# Reading an antibody interface with a dinitrogenase iron-molybdenum cofactor biosynthesis protein

Target sequence: MRIAVASEENKVSGHFGHCEGFTIYEVKDRDILGSVFLDNPGHKPGFLPKYLGEQNVDVIITGGMGEKAQALFSENNIKVVVGVQGNIEEAVKEYISGNLKSTGSVCNKHEHSGSCGNH

Starting antibody Fv: VH: EVQLVESGGGLVQPGGSLRLSCAASGLTLSYYSMRWVRQAPGKGLEWVSLIFGSGKTRYADSVKGRFIISRHNSKNILYLQMNSLRAEDTAVYFCARLSPWSPKAVWGQGTAVTVSA VL: DIQLTQSPSFLSASVGDRVTITCRASQGIYNNLAWYQQKPGRAPKLLIYAASTLQSGVPSRFSGSGSGTVFTLTISSLQPEDFATYYCQQTKSPSWTFGQGTKLEIK

Folding the sequences together gives this model.
Amino acid sequence: MRIAVASEENKVSGHFGHCEGFTIYEVKDRDILGSVFLDNPGHKPGFLPKYLGEQNVDVIITGGMGEKAQALFSENNIKVVVGVQGNIEEAVKEYISGNLKSTGSVCNKHEHSGSCGNH
Amino acid sequence: EVQLVESGGGLVQPGGSLRLSCAASGLTLSYYSMRWVRQAPGKGLEWVSLIFGSGKTRYADSVKGRFIISRHNSKNILYLQMNSLRAEDTAVYFCARLSPWSPKAVWGQGTAVTVSA
Amino acid sequence: DIQLTQSPSFLSASVGDRVTITCRASQGIYNNLAWYQQKPGRAPKLLIYAASTLQSGVPSRFSGSGSGTVFTLTISSLQPEDFATYYCQQTKSPSWTFGQGTKLEIK
């Protein structure tokens, strides 16, 4: 299983489209085998869901992602977990233990739907 | 084929300045994190600086406030502006990047910088 | 910062020998460890990445093992072209760090 975390330093980024990049964790039998840092390529729109899907990413973890972007990830067979903050490695450990739930987009109804990383 | 070619090295006095260049072919620099790594004579490899595809930068503590990493997107050139140079900055400087989708790096050939009176 | 310590720092060996170089990380890095060979006046050449994956074009006499904090590079039968300096590198952080190097000399 491959889990991508939108990364800013060692923390989960609040915005998947504007992060430094993605840390891709390889997980087997609930153990983290390793990771690789993937630069955010900065392409638009719909590029990231297809790009990560082609790399066999199964899950993306981020602080925020708009509804349109979440739909594009789902079309590429990538599970979306939003509303996450804190250390990237701890987020992955929480996910593989079954303790991490998506809380929905951190973007609220008072902002335009594209302002939280529209891809 | 990806190629990275460094230039701009030379002899400079302590306190002086020098700008290194890394010309890239076979890739678009602004899509990738780019790095400078140096090696002092007879010593090991030391990471110096990084610029992310987003344009954000990081520096080793030994060069913070003195060195500036940057890039020129249309020329596809990475730069390292080195100011307030010290004798301990004497090294061969390499530019490098990670290959997409793997933890393996691609390196240039290096350019030599000598800081001496 | 993730510090890497190699042992030994120097190694004398003969053609045909089996040699092992160890790299120890100051904290767990999973399999995020690469090995390089460097000859004087040249850029480092990647041998192994992800702890044990052999880079394309590298002879099969090179192998890597380990995970977490302790890693090894093994050369099963030394050839004349293998006399060089070897470095480990962690890739867990985008701000790379390297071991101090192991110089492998002809006996």

The site on this cofactor biosynthesis protein includes an acidic patch (Glu8, Glu9, Glu20), a strand running from Ile32 to Asp39, and the helix residues Gln55 and Glu89. Antibody residues are labelled heavy or light, and all others belong to the target. Numbering is sequential along each chain.

All structures and outcomes are computed predictions, and none has been confirmed by experiment. Each step modifies the current lead, the best design so far, and is compared with it.

## The acidic patch and the strand

Q: Heavy lysine 56 forms a salt bridge with Glu8 and touches Glu20, while heavy tryptophan 101 lies against Tyr51 and Gln55. What follows from changing the lysine to tyrosine and the tryptophan to threonine?

A: Predicted binding is about the same, so the starting design remains the lead. Heavy Tyr56 loses the salt bridge but adds contact with His18 and Cys19, hydrogen-bonding to the His18 backbone. The smaller heavy Thr101 only grazes the target, so gains and losses may cancel.

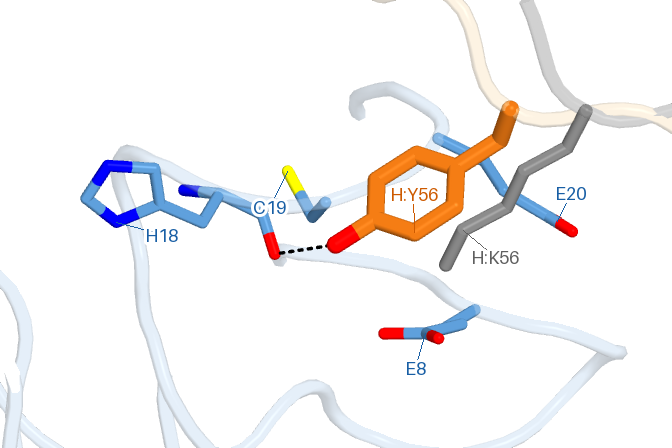
Heavy lysine 56 (gray) to tyrosine (orange), with target Glu8, His18, Cys19 and Glu20 in blue. Throughout, dashed lines are the polar contacts of just the one model drawn; the text follows the consensus of the predictions, so the two can differ.

Q: Heavy Tyr31 touches His43. Light Tyr30 covers Ile32 to Gly34 and hydrogen-bonds to Glu89, and light Asn31 skims the strand. What happens on changing heavy tyrosine 31 to arginine, light tyrosine 30 to histidine and light asparagine 31 to leucine?

A: The variant ranks lower. It cannot be placed reliably on the target, so its contacts offer no explanation.

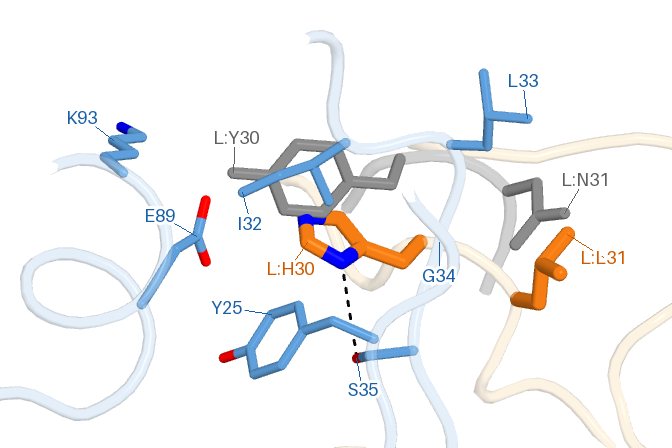
Light tyrosine 30 to histidine and asparagine 31 to leucine, near target Ile32 to Ser35 and Glu89.

Q: Heavy Arg58 forms salt bridges with Glu9 and Glu20, light Tyr30 lies along the strand, and light Pro94 meets Phe37. What comes of changing heavy arginine 58 to leucine, light tyrosine 30 to isoleucine and light proline 94 to aspartate?

A: Predicted binding is far weaker, with no dependable structure. Removing a positive charge and adding a negative one plausibly suits this acidic site poorly.

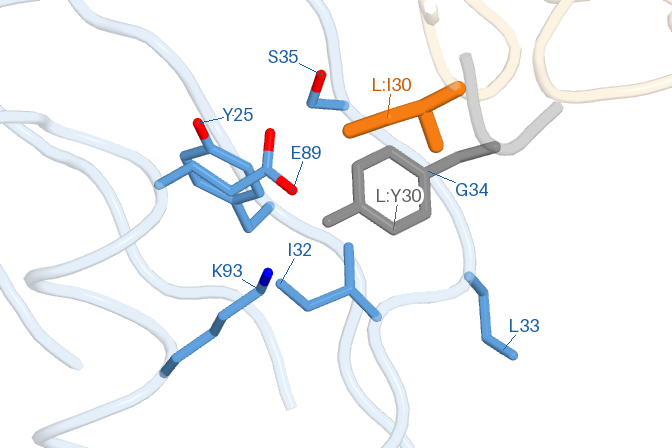
Light tyrosine 30 to isoleucine, near target Ile32 to Ser35 and Glu89.

Q: Suppose we change heavy tryptophan 101 to glutamate, light tyrosine 30 to leucine and light proline 94 to valine. The originals touch the Gln55 helix, the strand and Phe37, respectively. How does the design fare?

A: These substitutions are expected to reduce affinity. The binding geometry is uncertain, though losing broad aromatic surfaces may contribute.

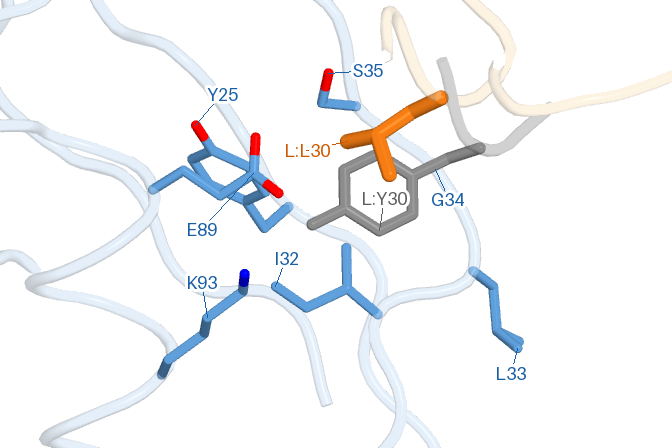
Light tyrosine 30 to leucine, near target Ile32 to Ser35 and Glu89.

Q: Heavy Lys56 pairs with Glu8, and light Asn31 brushes Leu33 to Ser35. What about heavy lysine 56 to leucine with light asparagine 31 to arginine?

A: This design ranks higher and becomes the current lead. Heavy Leu56 rests against Glu8, Cys19 and Glu20, and heavy Ser54 gains a hydrogen bond to the Cys19 backbone. Light Arg31 makes no lasting contact. Better local fit may outweigh the lost bonds, which include the salt bridges to Glu8 and Glu9, but either substitution could be responsible.

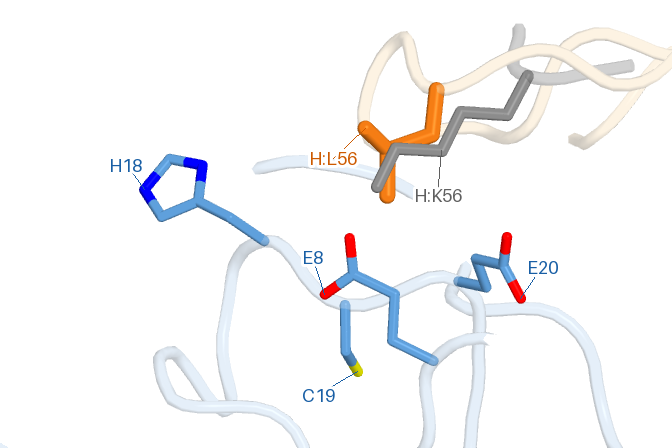
Heavy lysine 56 to leucine, with target Glu8, His18, Cys19 and Glu20.

## Around Ser35, Asp39 and the neighboring loops

Q: In this lead, heavy Tyr31 hydrogen-bonds to Lys44, and light Asn32 to the Ser35 backbone. What is the effect of heavy tyrosine 31 to phenylalanine plus light asparagine 32 to histidine?

A: The pair is expected to reduce affinity greatly. No reliable arrangement emerges, but removing the hydroxyl and replacing the amide with a ring could disrupt both bonds.

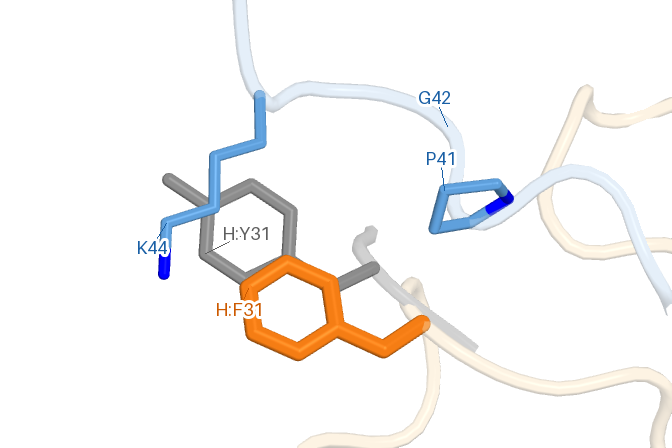
Heavy tyrosine 31 to phenylalanine, beside target Pro41, Gly42 and Lys44.

Q: Heavy Ser30 grazes Pro41 and Gly42, heavy Ser33 hydrogen-bonds to Asp39, and heavy Leu56 sits on the acidic patch. What if we change heavy serine 30 to phenylalanine, serine 33 to lysine and leucine 56 to tyrosine?

A: The result ranks far lower, and its placement is unresolved. Lysine could in principle pair with Asp39, but these larger side chains may not fit.

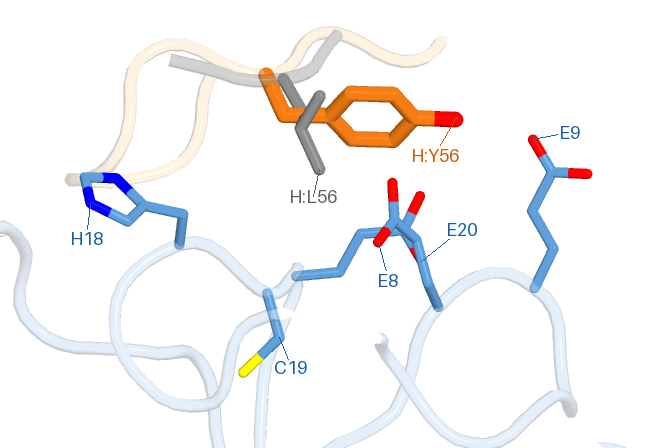
Heavy leucine 56 to tyrosine, overlaid on the earlier design's pose, near target Glu8, Glu9 and Glu20.

Q: Heavy Ser33 bonds to Asp39, heavy Ser102 skims Leu38, and light Tyr30 covers Leu33 to Ser35. How do heavy serine 33 to leucine, heavy serine 102 to aspartate and light tyrosine 30 to phenylalanine fare?

A: Predicted binding is weaker. Heavy Leu33 touches Asp39 but can hydrogen-bond only through its backbone, heavy Asp102 finds no stable partner, and light Phe30 stays on the strand. The missing hydroxyls or the added negative charge may be the cost.

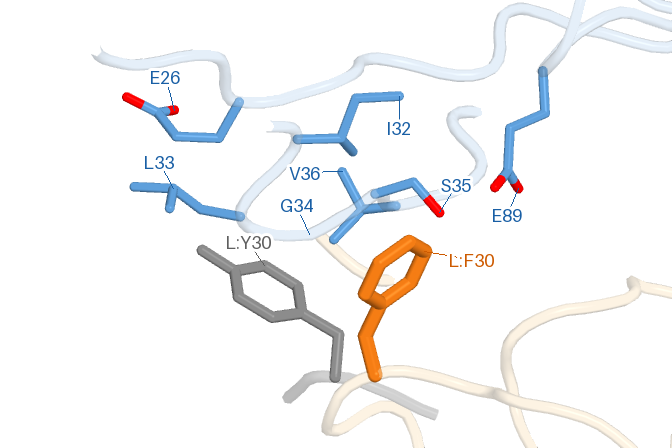
Light tyrosine 30 to phenylalanine, along target Ile32 to Val36 and Glu89.

Q: Heavy Ser54 touches His18 and bonds to the Cys19 backbone, while heavy Leu56 meets Glu8, Cys19 and Glu20. What follows from heavy serine 54 to aspartate and leucine 56 to phenylalanine?

A: The design ranks lower. Both new residues make only glancing contact, heavy Ser33 loses its bond to Asp39, and heavy Phe52 leaves Phe37. A carboxylate near the acidic patch, or the rigid ring, may unsettle the loop.

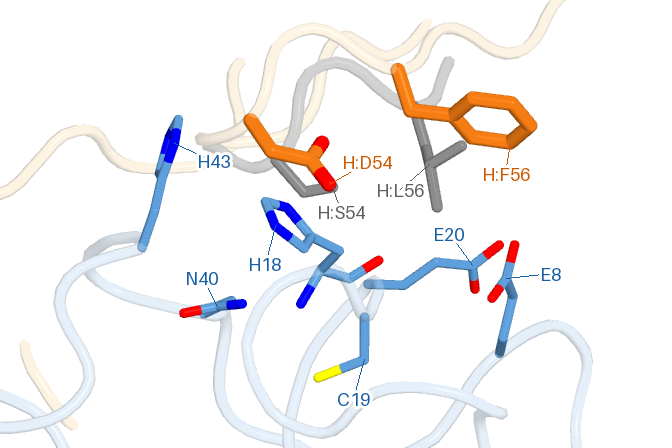
Heavy serine 54 to aspartate and leucine 56 to phenylalanine, with target Glu8, His18, Cys19 and Glu20.

Q: Heavy Ser33 bonds to Asp39, heavy Arg35 has no consistent target contact, and heavy Phe52 lies against Glu20 and Phe37. What about heavy serine 33 to valine, arginine 35 to lysine and phenylalanine 52 to leucine?

A: Predicted binding is much weaker, and no trustworthy complex results. Valine lacks the hydroxyl and leucine the flat ring, so central contacts may fail together.

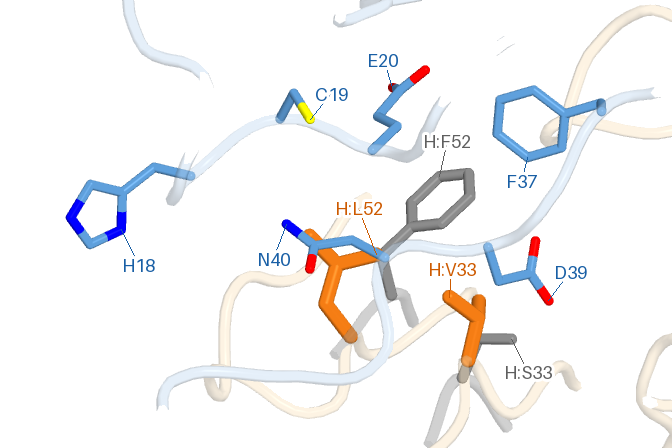
Heavy phenylalanine 52 to leucine and serine 33 to valine, near target Glu20, Phe37 and Asp39.

Q: Heavy Ser33 and light Asn32 hydrogen-bond to Asp39 and the Ser35 backbone, respectively. What happens with heavy serine 33 to glycine and light asparagine 32 to glutamine?

A: Together they are expected to reduce affinity. Light Gln32 keeps the backbone bond and adds one to the Ser35 side chain, whereas heavy Gly33 scarcely reaches Asp39. The lost serine bond seems the likelier cause, though it is not isolated.

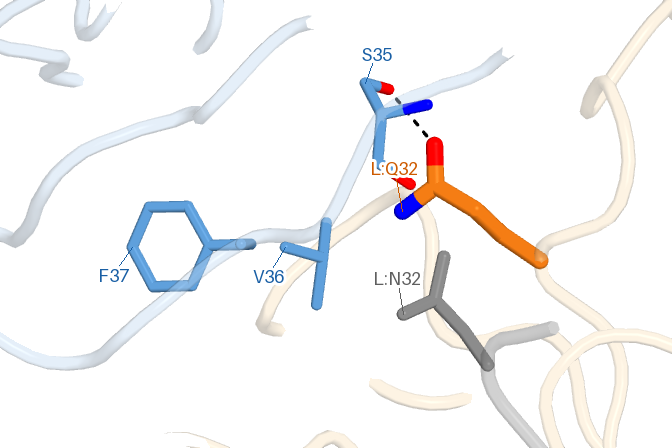
Light asparagine 32 to glutamine, beside target Ser35, Val36 and Phe37.

## Heavy CDR2 beside Glu20 and Asn40

Q: Heavy Ser54 contacts His18 and Cys19, heavy Leu56 the acidic patch, and light Pro94 the Phe37 ring. What comes of heavy serine 54 to isoleucine, heavy leucine 56 to arginine and light proline 94 to asparagine?

A: Predicted binding is stronger, making this the current lead. The antibody shifts: heavy Ile54 settles against Glu20 and Asn40, heavy Arg56 forms salt bridges with Glu8 and Glu20, and heavy Arg58 regains its bridge to Glu9. Light Asn94 still meets Phe37, and light Arg31 now makes a backbone hydrogen bond with Leu33. Fuller charge pairing probably helps, but the credit belongs to the combination.

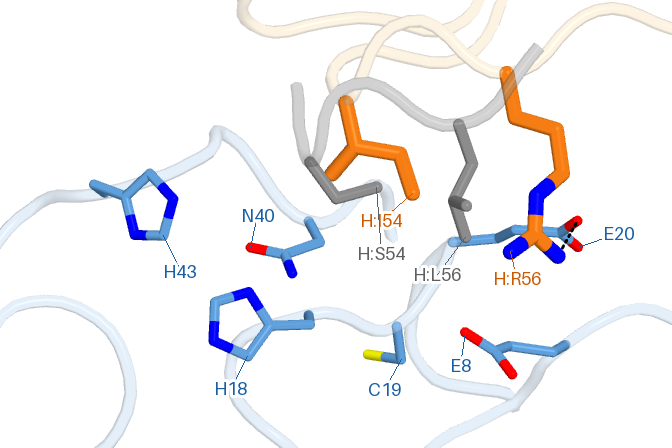
Heavy serine 54 to isoleucine and leucine 56 to arginine, with target Glu8, Glu20 and Asn40.

Q: Heavy Ser33 bonds to Asp39, heavy Gly53 brushes Asn40, and heavy Arg56 bridges Glu8 and Glu20. What if we change heavy serine 33 to lysine, glycine 53 to histidine and arginine 56 to threonine?

A: This variant ranks far lower and has no well-defined position on the target. Threonine cannot form the salt bridges, and the larger residues may crowd Asp39 and Asn40.

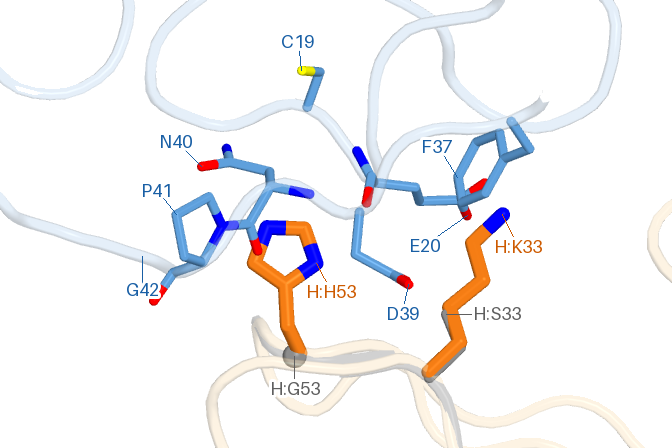
Heavy serine 33 to lysine and glycine 53 to histidine, overlaid on the earlier design's pose, near target Asp39 and Asn40.

Q: Heavy Ile54 rests on Glu20 and Asn40, and light Arg31 engages Leu33. How do heavy isoleucine 54 to arginine and light arginine 31 to leucine fare?

A: They are expected to reduce affinity sharply. Yet both positions keep their contacts, and heavy Arg54 also reaches His18 and the Cys19 backbone. The contacts do not explain this drop.

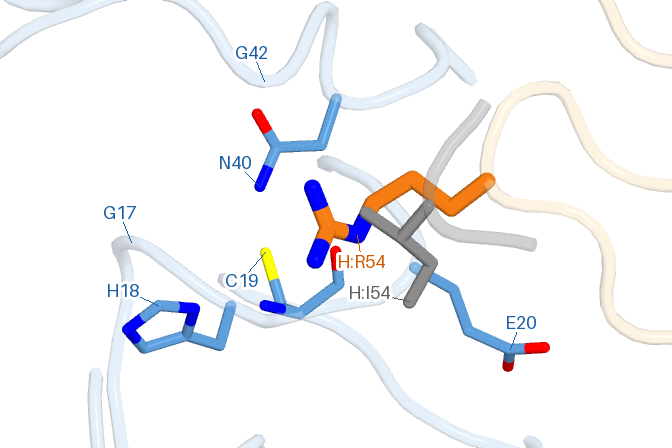
Heavy isoleucine 54 to arginine, with target His18, Cys19, Glu20 and Asn40.

Q: Heavy Gly53 lightly touches Asn40, and heavy Ser99 has no regular target partner. What follows from heavy glycine 53 to alanine and serine 99 to proline?

A: The pair is expected to enhance affinity and is carried forward. Heavy Ala53 only skims Asp39 to Pro41, heavy Pro99 makes no persistent contact, and heavy Trp101 trades Leu38 for Arg2. Direct contacts explain little, but both substitutions restrict backbone motion and may steady the loops.

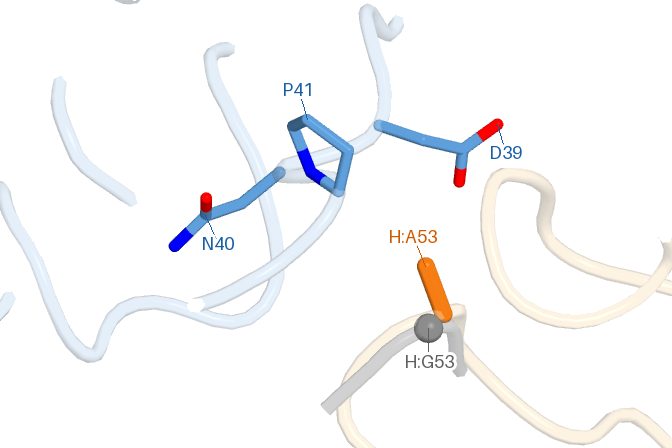
Heavy glycine 53 to alanine, beside target Asp39, Asn40 and Pro41.

## The whole interface

The best design overall: VH: EVQLVESGGGLVQPGGSLRLSCAASGLTLSYYSMRWVRQAPGKGLEWVSLIFAIGRTRYADSVKGRFIISRHNSKNILYLQMNSLRAEDTAVYFCARLPPWSPKAVWGQGTAVTVSA VL: DIQLTQSPSFLSASVGDRVTITCRASQGIYRNLAWYQQKPGRAPKLLIYAASTLQSGVPSRFSGSGSGTVFTLTISSLQPEDFATYYCQQTKSNSWTFGQGTKLEIK

It ranks far higher than the start and has a confidently predicted interface. Its new residues are heavy Ala53, Ile54, Arg56 and Pro99, and light Arg31 and Asn94.

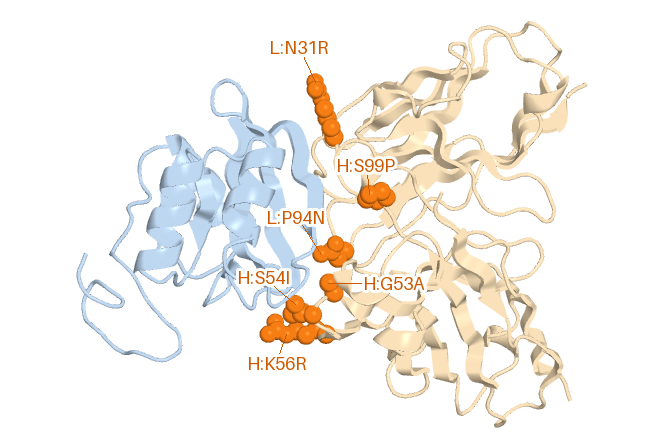
The final complex, with the target pale blue, the antibody pale orange and side chains that differ from the start as orange spheres.

Because substitutions come in groups, preferences at single positions are inferences. At the acidic patch, the predictions favor long, positive side chains, heavy Arg56 and Arg58, beside aromatic heavy Phe52 and nonpolar heavy Ile54. At Asp39 they favor the small hydroxyl-bearing heavy Ser33, since every design replacing it ranks lower.

Along the strand, they favor light Tyr30 for its ring and its bond to Glu89, light Arg31 at Leu33, and the light Asn32 amide at Ser35. Light Lys92 pairs with Glu89 and light Asn94 meets Phe37. Heavy Pro100 and Trp101 supply nonpolar surface around Val36, with the tryptophan also bonding to Gln55. Heavy Ala53 and Pro99 may support the loop shapes.

The predictions disfavor combinations that add acidic residues, replace light Tyr30, put leucine at light 31 or add large side chains near Asp39. Positive charge appears useful where it pairs with the glutamates, whereas designs with lysine at heavy 33 or arginine at heavy 54 rank far lower.